Client: What surface of the target does this binder cover? The target is a GIY-YIG domain-containing protein, and the binder is an 80-residue helical minibinder.

Target sequence: MKSPQGFILYRIWYGNCLAYLGRTKQPLQARLRGHMFAKPMHRAIDIHNVTKIEYTEFQSEADMNLYEIYFINLWKPPLNVDDKAKDELSIVLSDCEWKEFVPKNWEEWKNTIDKDNKGVAIWHKLRNEKAVAKGMIE

Starting binder: MSNAEKFEKQMSHPQAREVLAEIVIAVFKKDGINLSLAGARIMVDMIYNGLKPKAEEPETKEFVEFMDEFAKLKGLNVLN

Consultant: Mostly a helical stretch near the target's C-terminus, where hydrophobic I122, W123, L126, A133 and I137 lie among charged K118, K125, R127, E129, K130 and K134. The binder meets it with helices 2, 3 and 4. All structures and binding outcomes here are computed predictions, not measurements. Each mutant is built on and compared with the best design so far, the reference.

Client: In binder helix 2, K30 touches target V132 and salt-bridges to E129, while D31 pairs with target K125. Do K to E at position 30 and D to E at position 31 improve affinity?

Consultant: No, predicted affinity is steady, so the reference stays. E30 still touches target V132 but loses the bridge. E31 keeps the pairing with target K125, close to the like charge of E129. The bridge from position 30 seems dispensable.

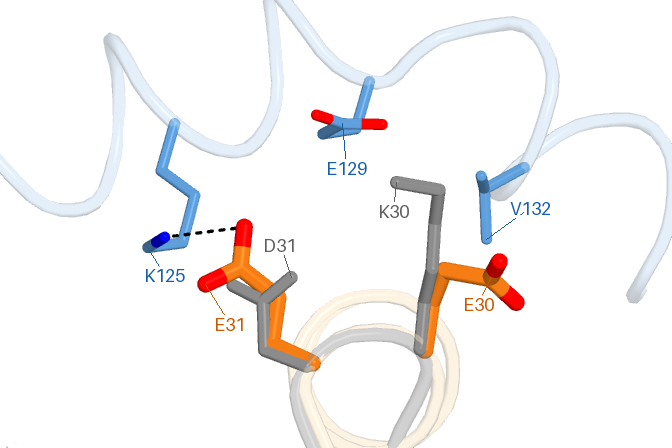
K to E at position 30 and D to E at position 31 near target K125, E129 and V132, with old side chains gray, new ones orange and target residues blue. In every panel, a dashed line is a polar contact in that particular model; the description keeps to bonds found in a majority of the models.

Client: Evaluate M to E at position 46 with F to Y at position 66. M46, in helix 3, rests on target K118 and I122; F66, in helix 4, on target W123, L126 and K130.

Consultant: Predicted affinity increases, and this mutant becomes the reference. E46 forms a salt bridge with target K118, despite nearby target D46. Y66 keeps the ring's contacts and adds a hydrogen bond to the backbone of target L126. Either new polar interaction could explain the gain.

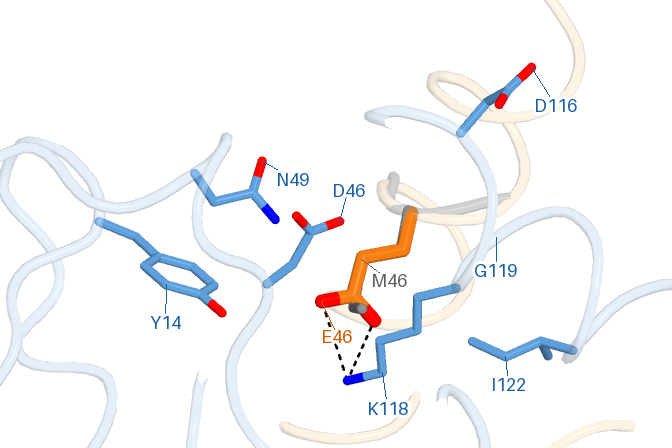
M to E at position 46, with target D46, K118 and I122.

Client: Explain what N to Q at position 49, E to Y at position 59 and E to S at position 62 do. Binder N49 grazes target D116; in helix 4, E59 contacts target W123 and H124, and E62 pairs with target R127.

Consultant: They severely impair predicted binding, leaving no reliable placement for the binder. Serine cannot replace the salt bridge, and tyrosine may disrupt the hydrogen bond to target H124, but the effects cannot be separated.

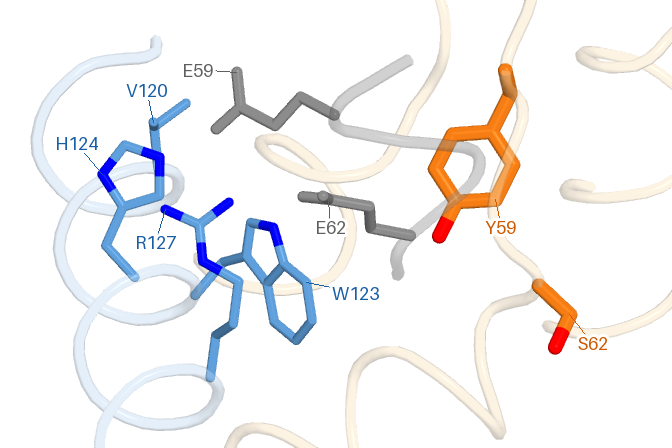
E to Y at position 59 and E to S at position 62, overlaid near target W123, H124 and R127.

Client: With I to R at position 47 and E to D at position 62, does the binder hold on any differently? I47 sits against target I122, and E62 bridges to target R127.

Consultant: Yes, its modelled hold is far weaker, with no dependable pose. Arginine probably puts a charge into a hydrophobic contact, and the shorter aspartate may struggle to reach target R127.

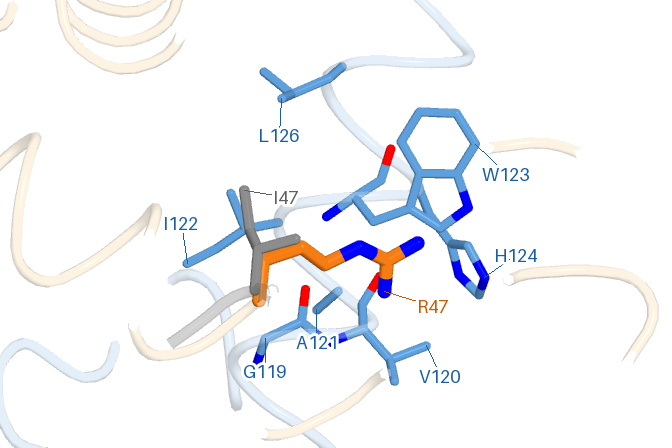
I to R at position 47, overlaid near target I122, W123 and L126.

Client: Does affinity improve with I to L at position 23, D to E at position 31 and L to I at position 51? I23 touches target L126, A133 and I137, D31 pairs with target K125, and L51 meets target W123.

Consultant: No, predicted affinity drops. E31 and I51 keep their partners, but L23 leaves target L126, and binder Y66 loses its hydrogen bond. Side-chain shape seems to matter even when the chemistry is conserved.

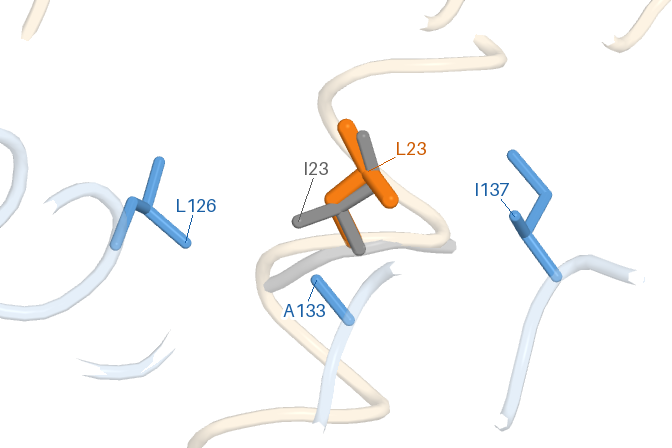
I to L at position 23, with target L126, A133 and I137.

Client: Evaluate L to R at position 51 with F to Y at position 70. L51 leans on target W123, and F70 on target K130, A133, K134 and I137.

Consultant: Computed affinity decreases sharply, and the binder's position becomes uncertain. Both changes add polarity to hydrophobic side chains at the interface, so either could be responsible.

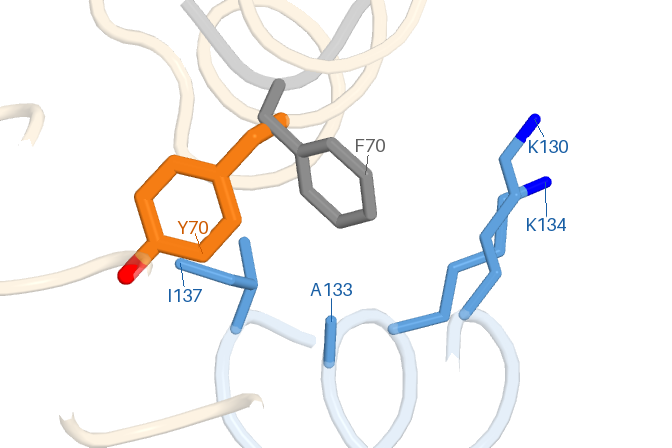
F to Y at position 70, overlaid near target K130, A133, K134 and I137.

Client: What do I to L at position 47, F to R at position 63 and Y to M at position 66 do to binding? I47 touches target I122, both rings touch target W123, and Y66 also reaches target L126 and K130.

Consultant: They greatly impair predicted binding, and no convincing complex emerges. Removing both rings probably strips away much of the packing around target W123.

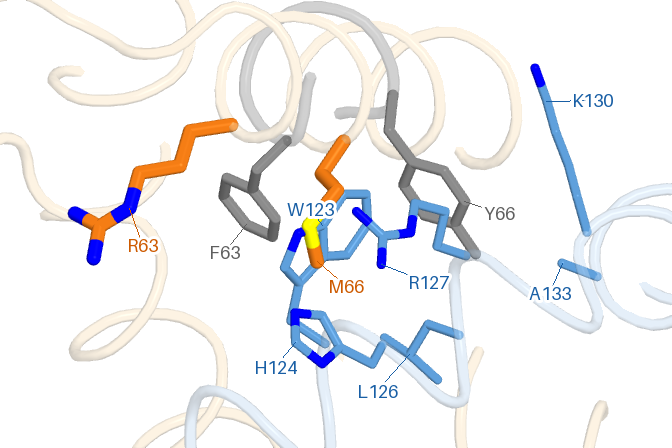
F to R at position 63 and Y to M at position 66, overlaid near target W123, L126 and K130.

Client: Does the hold differ with D to N at position 31 and G to W at position 50? D31 bridges to target K125, while G50, in helix 3, only skims target D116, G119 and V120.

Consultant: Yes, the predicted hold weakens. W50 packs against those residues and target W123, and N31 hydrogen-bonds to target K125 and E129. However, binder positions 31 and 46 both lose their salt bridges, which may outweigh the added packing.

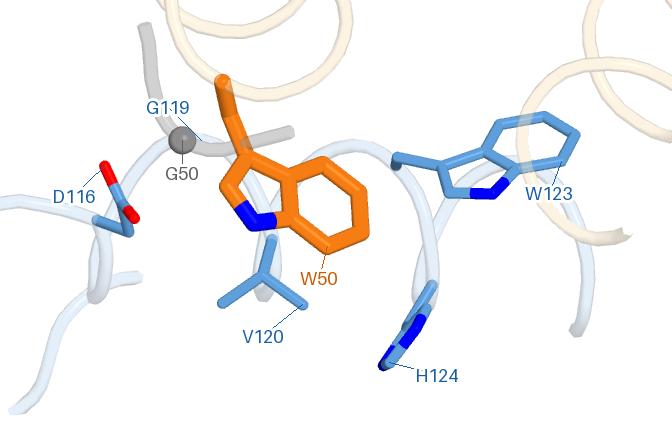
G to W at position 50, with target D116, G119, V120 and W123.

Client: E46 pairs with target K118, and L51 touches target W123. Do E to Y at position 46 and L to V at position 51 improve affinity?

Consultant: No, predicted affinity drops steeply, with no trustworthy pose. Tyrosine gives up the salt bridge, but the starting methionine docks without it, so the ring's bulk or valine's shorter reach may also matter.

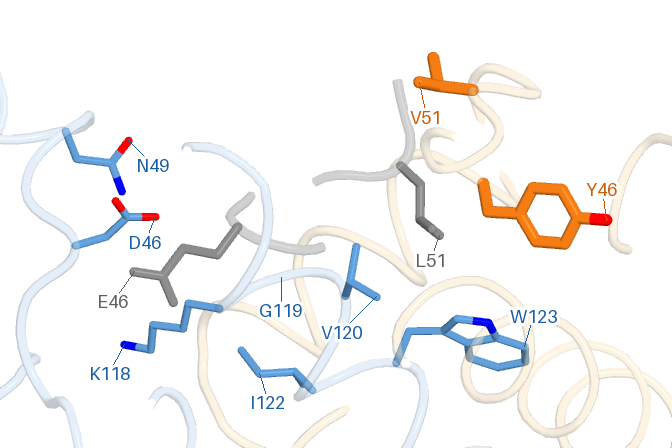
E to Y at position 46 and L to V at position 51, overlaid near target K118, I122 and W123.

Client: Evaluate N to T at position 3, Q to E at position 15 and M to L at position 43. N3 and Q15 make no lasting target contact; M43, in helix 3, touches target I122.

Consultant: Predicted affinity increases, and all three changes enter the reference. L43 still touches target I122, T3 and E15 stay off the interface, and binder I23 loses target I137. These contacts do not explain the gain.

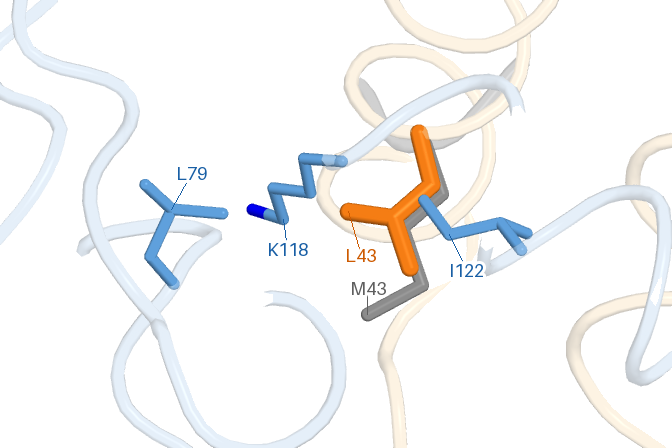
M to L at position 43, with target L79, K118 and I122.

Client: Explain the effect of D to K at position 31, I to L at position 47 and F to L at position 63. The old residues meet target K125, I122 and W123, respectively.

Consultant: Modelled binding is badly impaired, and the binder has no clear placement. Lysine would face the like charge of target K125, and the leucines may fit the hydrophobic patch less well.

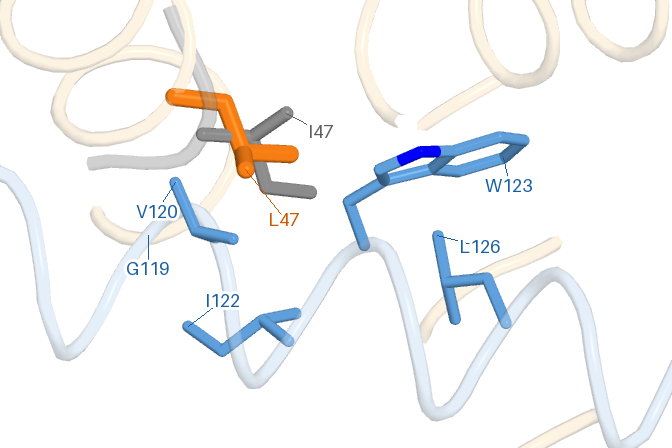
I to L at position 47, overlaid near target I122, W123 and L126.

Client: Is the hold any different with I to L at position 47, N to Q at position 49 and Y to M at position 66? I47 touches target I122, binder N49 grazes target D116, and Y66 meets target W123, L126 and K130.

Consultant: Yes, it is predicted to loosen. L47 touches target I122 and W123, and Q49 stays marginal. M66 loses both the packing and the hydrogen bond with target L126, a plausible cause.

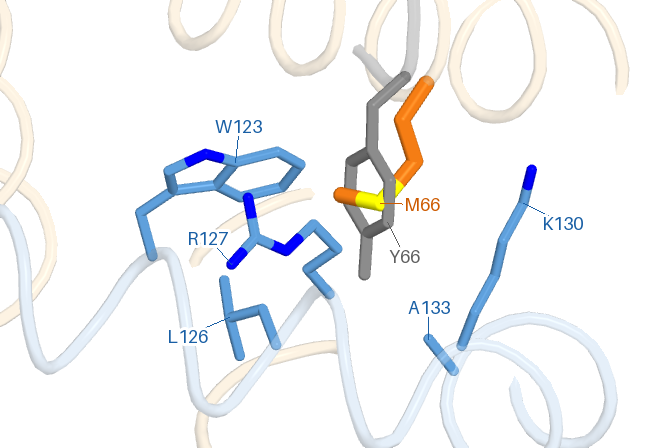
Y to M at position 66, with target W123, L126 and K130.

Client: Do I to V at position 23, K to Y at position 29 and L to F at position 43 improve affinity? I23 now touches target L126, A133 and M136, K29 has no stable target partner, and L43 meets target I122.

Consultant: Yes, predicted affinity improves, making this mutant the reference. V23 touches target L126 and I137, Y29 reaches target M136, and F43 covers target K118 as well as I122. Binder L73 also gains target K134. The new rings may help by widening the interface, though no change is tested alone.

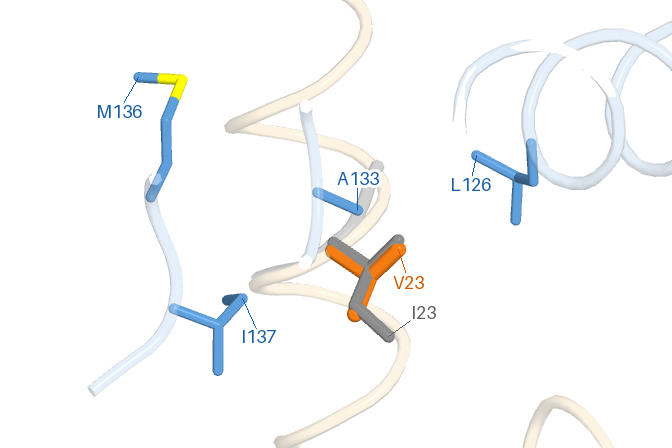
I to V at position 23, with target L126, A133, M136 and I137.

Client: Evaluate G to F at position 39, F to W at position 63 and Y to W at position 66. G39 brushes target P78, F63 touches target W123, and Y66 meets target W123, L126 and K130.

Consultant: Expected affinity decreases greatly, without a credible pose. Every change adds bulk, so crowding is likely, and position 66 also loses its hydroxyl.

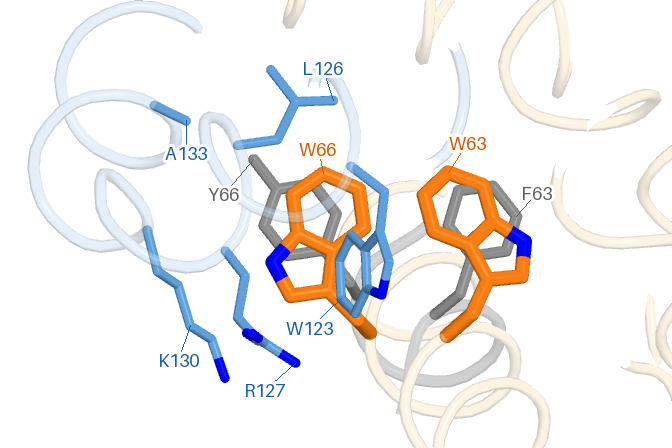
F to W at position 63 and Y to W at position 66, with target W123, L126 and K130.

Client: What do V to M at position 27, D to Q at position 31 and N to G at position 34 do? V27 nestles among target K125, L126, E129 and A133, D31 pairs with target K125, and loop residue N34 skims target V81.

Consultant: They impair predicted binding. M27 loses target K125, Q31 only grazes it, and G34 remains peripheral. Binder V23 and V24 both leave target L126. The longer methionine may displace helix 2, compounding the lost salt bridge.

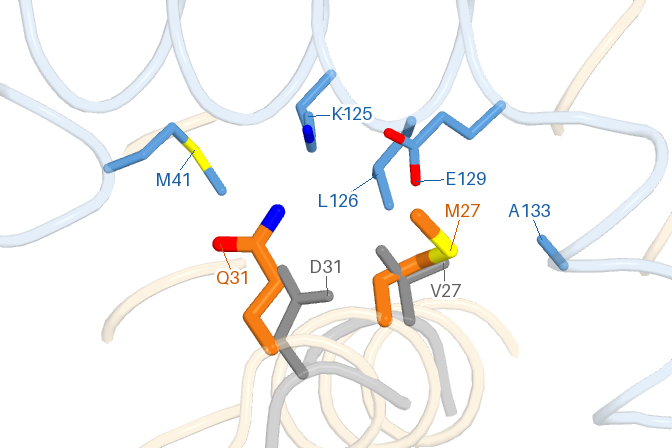
V to M at position 27 and D to Q at position 31, with target K125, L126 and E129.

Client: Does the binder hold differently with I to K at position 25, E to L at position 59 and F to V at position 70? I25 has no regular target contact, E59 meets target W123 and H124, and F70 touches target K130, A133, K134 and I137.

Consultant: Yes, the predicted hold is much weaker. The pose shifts, and none of the new residues keeps a steady target contact. Losing the hydrogen bond from E59 and the ring of F70 probably unseats helix 4.

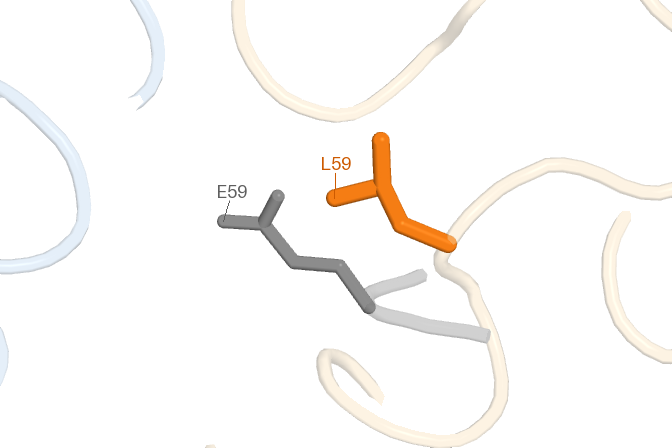
E to L at position 59, with no target residue close enough to draw.

Client: Do A to K at position 26, V to T at position 27 and K to N at position 74 improve affinity? A26 touches target M136, V27 meets target K125, L126, E129 and A133, and K74 rests on target I137.

Consultant: No, computed affinity drops. K26 and N74 lose contact, and T27 keeps only target K125 and L126. Binder Y29 and V23 also release target M136 and I137, suggesting that packing at this end matters.

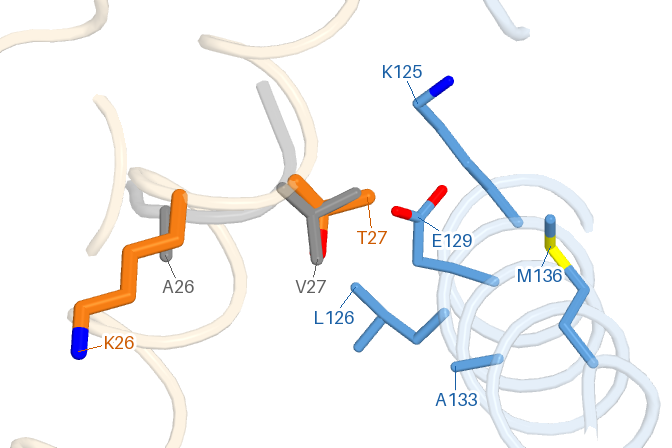
A to K at position 26 and V to T at position 27, with target K125, L126 and M136.

Client: Which design is best overall?

Consultant: The reference carrying T3, E15, V23, Y29, F43, E46 and Y66. It is predicted to bind far better than the start, with a confidently modelled interface.

Final binder: MSTAEKFEKQMSHPEAREVLAEVVIAVFYKDGINLSLAGARIFVDEIYNGLKPKAEEPETKEFVEYMDEFAKLKGLNVLN

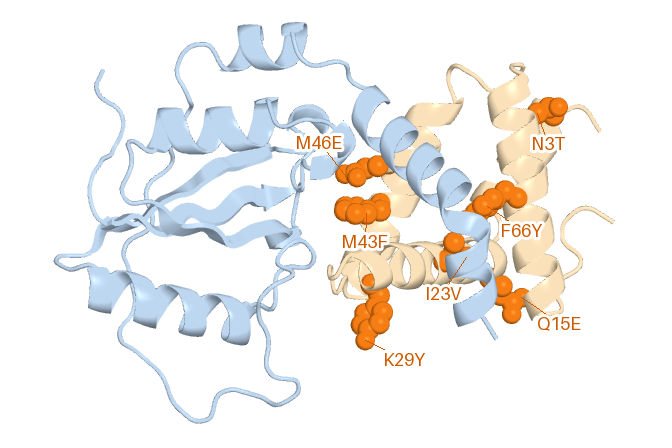
The whole final complex, with the target pale blue, the binder pale orange and side chains that differ from the start as orange spheres.

Client: What does this target want from a binder?

Consultant: The predictions favor closely fitted hydrophobic packing, though grouped changes make each position's role an inference. Binder F43 and I47 cover target I122, while binder L51, F63 and Y66 surround target W123, with the tyrosine also hydrogen-bonding to the backbone of target L126. Compact valines at binder positions 23, 24 and 27 meet that leucine, and binder A26, Y29 and F70 cover the end around target M136 and I137.

Around this core, they favor acidic binder residues: position 31 for target K125, 46 for K118, 59 for H124, 62 for R127, and the unvaried 69 for K130 and K134. They argue against removing those acids, putting arginine at 47, 51 or 63, swapping the rings at 63, 66 or 70 for aliphatic side chains, or crowding target W123 with tryptophans.